Scientist: The target is the putative cytochrome C biogenesis protein ccsA from Medicago truncatula.

Target sequence: MRGISSNFFKIELFTPSLCTFKFTGIPFHKICGSGLSSVKQVNIAAVMYSIGDKAPMVLFNWLREFTNVKSLIVSSTTLQILSLVPDLLEVELPSFGNLKSMEIKLEPIEVQLGLPFILKDAMLKRAIATSRKEAAKVRKAFKAGWKPPSIPDGIVNFLLQNSPSAKVDITTIY

Starting minibinder: MKIRAGPSDSILAFPDEGKKLAIITVAGSTPEKREKLEKEAEKLAEEYRKKGYNVAELTDSLGKIELEE

Folding the sequences together gives this model.
């Protein structure tokens, strides 16, 4: 069984009046079908425990499929996972032209089990690919106690590129 | 997995142990009924989360969402 061919884990939606999609957990399945264009609210609280999880690409593809969303609710962990998509900020997002609001739910760091390690590993791999000097700087920052930001740089602007006047609210989850 | 609209004013759950995915559908004929049903569905979703499931909650404004395989 090939990785892409295992897409038989897909959910097909034939629900023309579907209005809300809420997901909690590891994004691993494909979503498709005629019901995606009717969804006005998307709420995602994603998690990722292993570097092998395809969650970043699955999540990115979900966001491309929801073409008429007005309200986006995401956890800060979901944004960190999305930031793992290679060259994300350089890719055009064809969706979210009708987005009116985005809510970011800040999660406490203590609930981010393996994800800080995954984020650090990705940062180090990018630095290694750049130069030995950049890798040394990143390793030094890790020894000094650097932690991944709750909201990765540039990701909010990326999500709002087609709706720059959308309202952004940041709330804390206790 | 295929999901189609169905009769209204219901909550259904479709757990799949092998995939660790629970799909919970909510269909409410009015906004007030949908809000009430969504609150009840969230309690069910939390029970599945405690069991380690990934949970998708789908709300439909007109009809019941039915799973077809």
């Amino acid at each position: 069984m090939r990785g892409i061919s295992s897409n038989f884990f897909k959910i097909e939606l034939f629900t023309p009046s579907l209005c809300t999609f809420k997901f909690t957990g590891i994004p691993f399945h494909k979503i498709c079908g005629s019901g995606l264009s009717s969804v006005k609210q998307v709420n995602i609280a994603a998690v990722m425990y292993s570097i092998g999880d395809k969650a970043p690409m699955v999540l990115f593809n979900w966001l491309r499929e929801f073409t008429n969303v007005k309200s986006l609710i995401v956890s800060s962990t979901t944004l960190q996972i999305l930031s793992l998509v290679p060259d994300l900020l350089e890719v055009e997002l064809p969706s979210f032209g009708n987005l009116k609001s985005m809510e970011i739910k800040l999660e406490p760091i203590e609930v981010q089990l393996g994800l800080p390690f995954i984020l650090k590993d990705a940062m180090l791999k990018r630095a290694i690919a750049t130069s030995r000097k950049e890798a040394a700087k990143v390793r030094k920052a890790f020894k000094a106690g650097w932690k991944p930001p709750s909201i990765p740089d540039g990701i909010v602007n990326f999500l709002l590129q087609n709706s720059p006047s959308a309202k952004v609210d940041i709330t804390t989850i206790y | 997995m295929k999901i189609r609209a169905g009769p209204s004013d219901s909550i259904l759950a479709f757990p799949d142990e092998g995939k660790k995915l629970a799909i919970i559908t909510v269909a409410g004929s009015t906004p007030e009924k949908r809000e009430k049903l969504e609150k009840e569905a969230e309690k069910l979703a939390e029970e599945y989360r405690k069991k380690g499931y990934n949970v998708a909650e789908l709300t439909d404004s007109l009809g019941k969402i039915e799973l077809e395989e």

Colleague: Every structure and outcome here comes from computed predictions, not measurements.

Scientist: Would ordering Lys19→Arg with Glu57→Tyr give me a better predicted binder?

Colleague: No, a far worse one. Binder loop residue Lys19 rests against target Phe9 and Phe28, while Glu57, in strand 4, touches target Lys22 and pairs with its backbone. The variant has no reliable placement, and this trial cannot separate the edits.

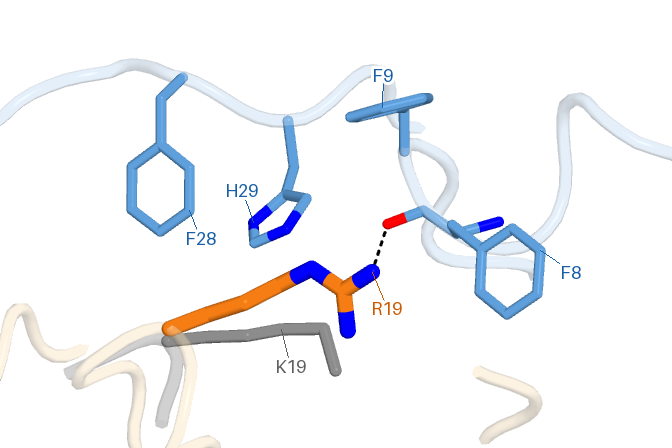
Lys19→Arg near target Phe9 and Phe28, with the old side chain gray, the new orange and target residues blue. Each close-up shows one of several predicted models, with close polar atoms joined by dashes; some don't hold up in repeat predictions, and the text doesn't count them.

Scientist: Predicted gain, loss or no change from Leu58→Ile?

Colleague: A large loss, with no dependable binding mode. Leu58, in binder strand 4, lies against target Phe21. Isoleucine is similarly hydrophobic but branches nearer the backbone, so shape probably matters here.

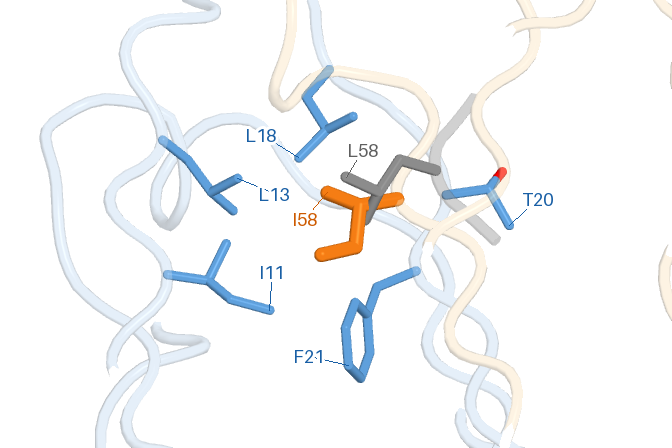
Leu58→Ile overlaid on the earlier pose, near target Leu13, Leu18 and Phe21.

Scientist: Is Asp60→Lys likely to make the binder stickier?

Colleague: No, likely far less sticky. Asp60 ends binder strand 4 and hydrogen-bonds to target Ser17. A long, positive lysine presumably cannot replace that short acceptor, and the docking becomes uncertain.

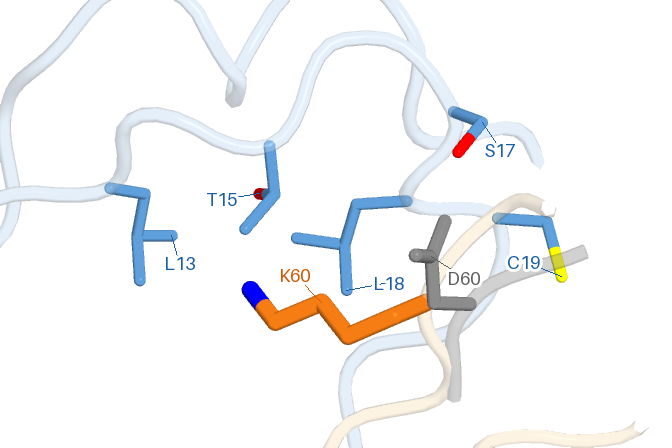
Asp60→Lys overlaid on the earlier pose, near target Thr15, Ser17 and Leu18.

Scientist: Would Lys19→Arg with Leu62→Phe be a better binder to order?

Colleague: Yes, better in prediction, and it becomes the incumbent. Arg19 keeps lysine's contacts with target Phe9 and Phe28. In the loop after strand 4, Phe62 only grazes target Ser17, where leucine sat snugly. Arginine can stack on aromatic rings, but neither edit earns the credit alone. Its tolerance here does point to Tyr57 as the earlier problem.

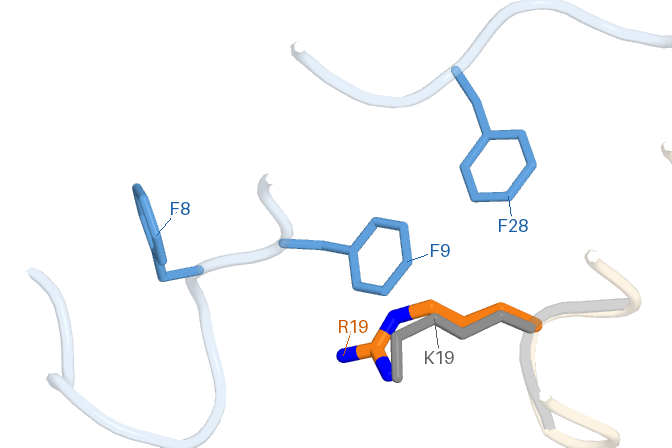
Lys19→Arg beside target Phe8, Phe9 and Phe28.

Scientist: Gain, loss or no change from Arg4→Lys?

Colleague: A predicted loss. Arg4, in binder strand 1, brushes target Phe14 and Thr15. Lysine keeps the charge and sits more firmly on Phe14, so the contacts don't explain the decline.

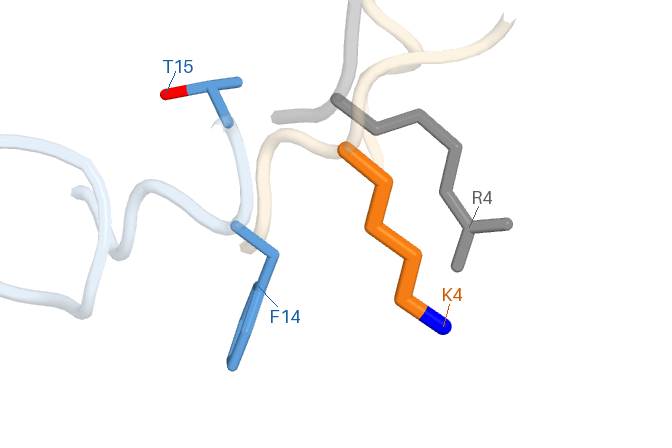
Arg4→Lys beside target Phe14 and Thr15.

Scientist: Is Glu38→Gln likely to make it stickier?

Colleague: No, likely much less sticky, with no trustworthy placement. Glu38, on binder helix 1, only skims target Thr20, too little to explain this. Glutamine is similar in size, so the lost charge may matter.

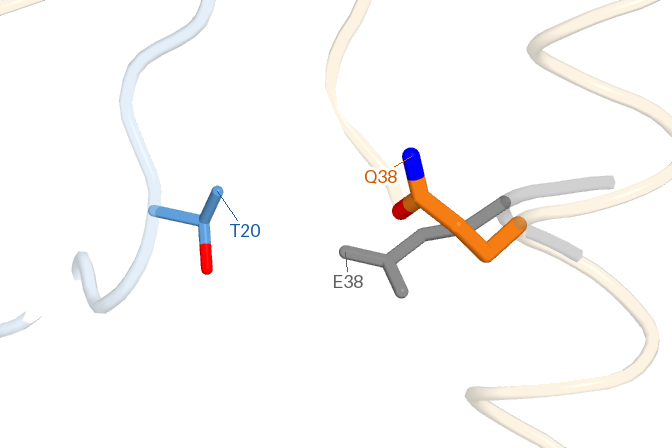
Glu38→Gln overlaid on the earlier pose, near target Thr20.

Scientist: Would ordering Glu42→Tyr improve on the incumbent?

Colleague: No, it is predicted to be far worse. Glu42, on the same helix, forms a salt bridge with target Lys22. A bulky, neutral tyrosine cannot, which may be why no clear binding mode emerges.

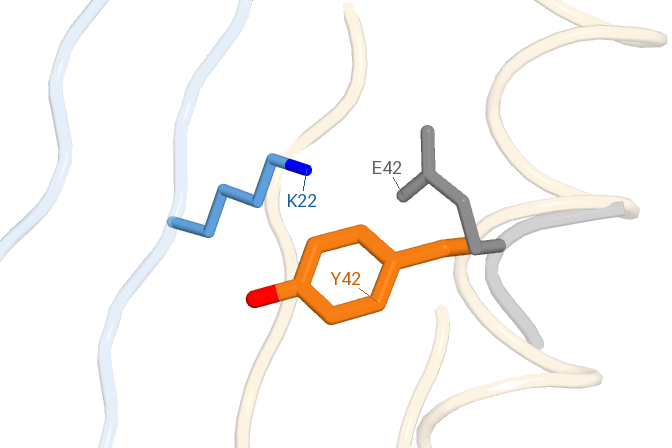
Glu42→Tyr overlaid on the earlier pose, near target Lys22.

Scientist: Gain, loss or no change from Lys2→Tyr?

Colleague: A large predicted loss, with the docking unresolved. Lys2, in binder strand 1, lies across target Glu12 and Phe14. Lysine plausibly suits both, offering a positive tip to the acid and a hydrocarbon stem to the ring. Tyrosine lacks that charge.

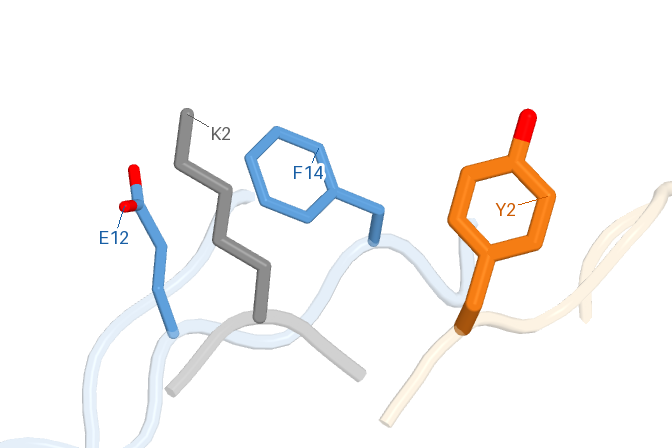
Lys2→Tyr overlaid on the earlier pose, near target Glu12 and Phe14.

Scientist: Is Glu57→Asp likely to add stickiness?

Colleague: No, likely far less sticky, and the placement is unreliable. Aspartate keeps the charge but is one carbon shorter and less favorable in strands. It may weaken both the side-chain contact and the backbone pairing with target Lys22.

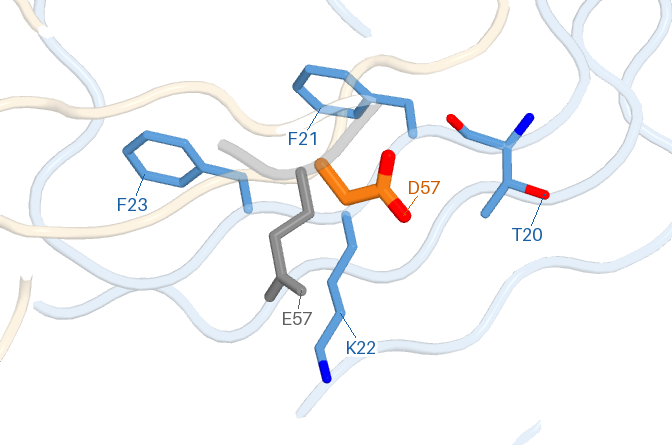
Glu57→Asp overlaid on the earlier pose, near target Thr20, Phe21 and Lys22.

Scientist: Would ordering Met1→Gln with Arg19→Glu give me a better binder?

Colleague: No, a far worse one, by prediction. Met1 starts binder strand 1, making backbone hydrogen bonds with target Lys10 and Glu12, whereas Gln1 holds no stable contact. Glu19 keeps target Phe9 but loses Phe28. The binder shifts: its Lys2 and Ile3 lose contacts, while its Asp60 and Ile65 gain some around target Thr15 to Leu18. Strand 1 seems to loosen, and either edit could be responsible.

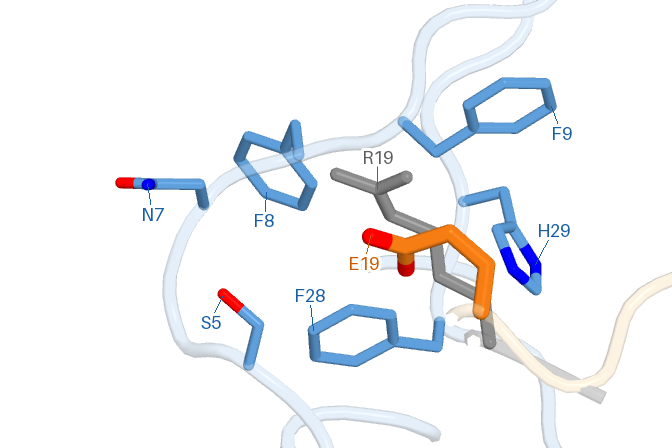
Arg19→Glu near target Phe9, Phe28 and His29.

Scientist: Gain, loss or no change from Arg19→Ala with Glu42→Gln?

Colleague: A predicted loss. Ala19 keeps target Phe9 but not Phe28, which also loses binder Leu21 and Asn54. Gln42 gives up the salt bridge and just brushes target Lys22, though binder Glu57 forms one instead. Either edit could contribute.

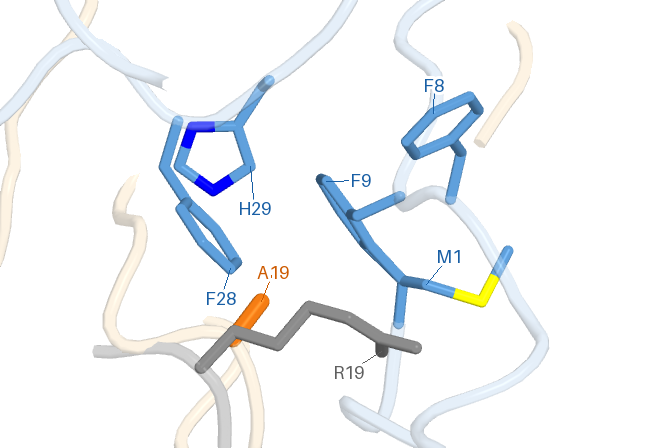
Arg19→Ala near target Phe9, Phe28 and His29.

Scientist: Is Lys2→Leu with Glu57→Asn likely to be stickier?

Colleague: No, likely far less sticky, with no credible docking. The binder gives up a positive charge beside target Glu12 and a negative one beside target Lys22. That fits the earlier results at both positions, without showing which matters more.

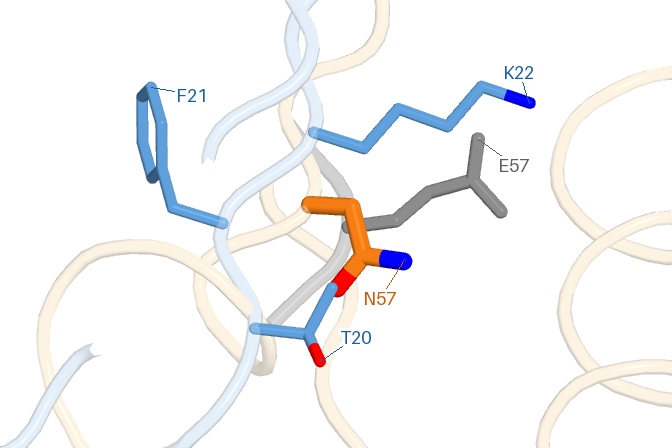
Glu57→Asn overlaid on the earlier pose, near target Thr20, Phe21 and Lys22.

Scientist: Would ordering Phe62→Asp give me a better binder?

Colleague: No, a roughly equivalent one in prediction, so the incumbent stays. Asp62 sits against target Ser17 and hydrogen-bonds to it, where phenylalanine hardly reached. An unfavorable approach between binder Arg49 and target Lys22 also disappears. Neither brings a net benefit, and the ring appears dispensable.

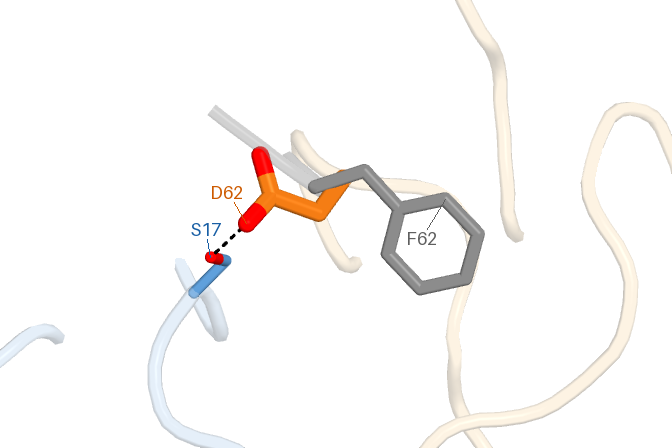
Phe62→Asp beside target Ser17.

Scientist: Gain, loss or no change from Met1→Ser?

Colleague: A large predicted loss, leaving the placement uncertain. Serine could in principle make the same backbone bonds to target Lys10 and Glu12. As with glutamine, I suspect a polar side chain anchors this strand end less well than hydrophobic methionine.

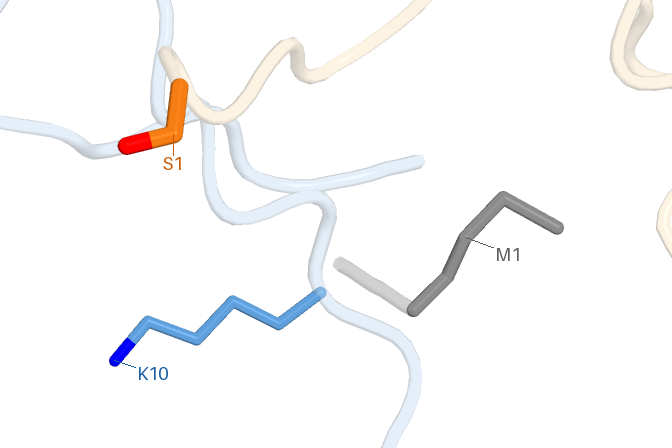
Met1→Ser overlaid on the earlier pose, near target Lys10.

Scientist: Is Phe62→Ser likely to make the binder stickier?

Colleague: Yes, likely stickier, and it is the new incumbent. Ser62 only lightly touches target Pro16 and Ser17. Binder Asp60 gains a hydrogen bond to the Ser17 backbone, while binder Ile23 loses contact with target Ile11. A small, neutral residue may let the neighboring strand end settle.

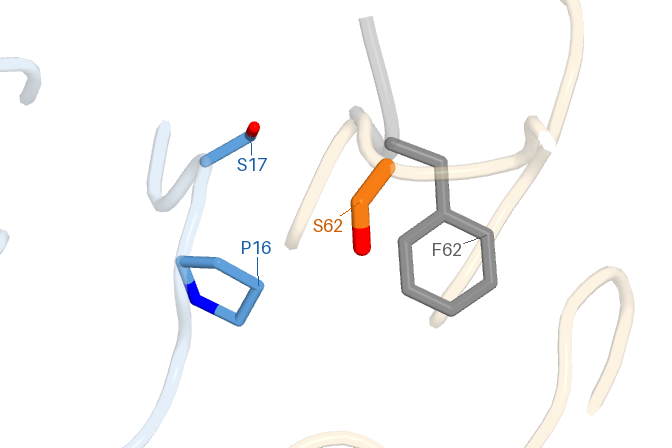
Phe62→Ser beside target Pro16 and Ser17.

Scientist: Would ordering Arg19→Ser improve on that?

Colleague: No, it is predicted to be worse. Ser19 touches target His29 instead of Phe9 and Phe28, and binder Leu21 and Asn54 again lose Phe28. Binder Leu58 also leaves target Leu18. New contacts from binder Arg49 and Ile65 to target Thr24 and Thr15, respectively, don't compensate. This single edit suggests that position 19 needs the reach to cover both rings.

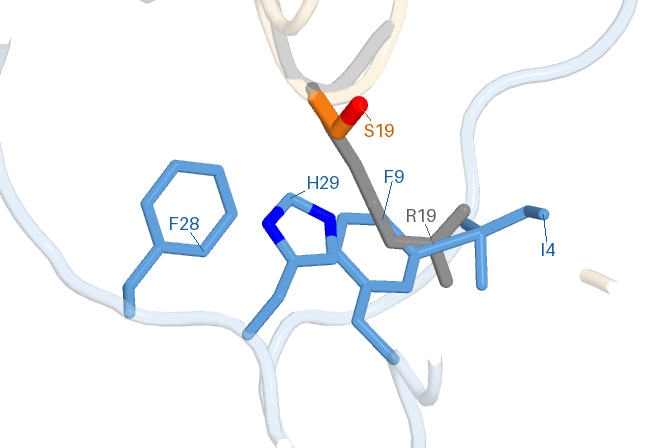
Arg19→Ser near target Phe9, Phe28 and His29.

Scientist: Which design comes out best overall?

Colleague: The one carrying Lys19→Arg and Leu62→Ser, the latter by way of phenylalanine. It is predicted to bind better than the start, with a confidently modelled interface.

Final sequence: MKIRAGPSDSILAFPDEGRKLAIITVAGSTPEKREKLEKEAEKLAEEYRKKGYNVAELTDSSGKIELEE

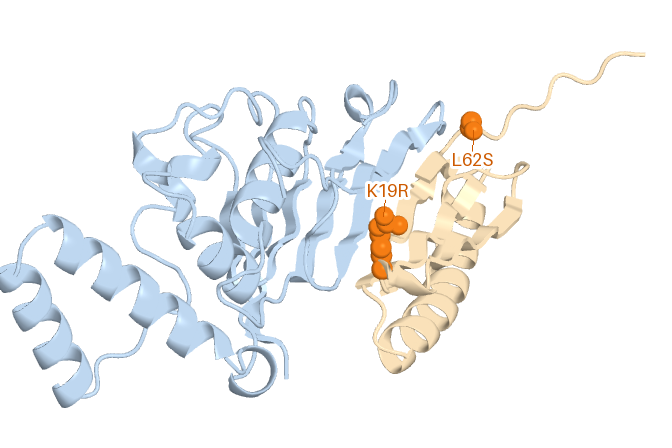
The final complex, with the target pale blue, the binder pale orange and side chains that differ from the start as orange spheres.

Scientist: What does this target want from a binder?

Colleague: The predictions favor two binder strands paired with the target's backbone: Met1 and Ile3 along target Lys10 to Phe14, and Val55, Glu57, Thr59 and Ser61 along target Thr24 to Ser17. Hydrophobic side chains accompany them, with binder Met1, Ile3 and Leu21 on target Ile11, and binder Leu58 on target Leu13, Leu18 and Phe21.

They also favor a long, positive residue at binder position 19 over target Phe9 and Phe28, lysine at 2 and arginine at 4 by target Phe14, and glutamates at 42 and 57 by target Lys22. Near target Ser17, aspartate at 60 and a small, neutral serine at 62 do best.

They argue against a polar residue at 1, a short one at 19, reversing the charge at 60 or removing it at 2, 38 or 42. Even conservative swaps at 4, 57 and 58 are predicted to weaken binding.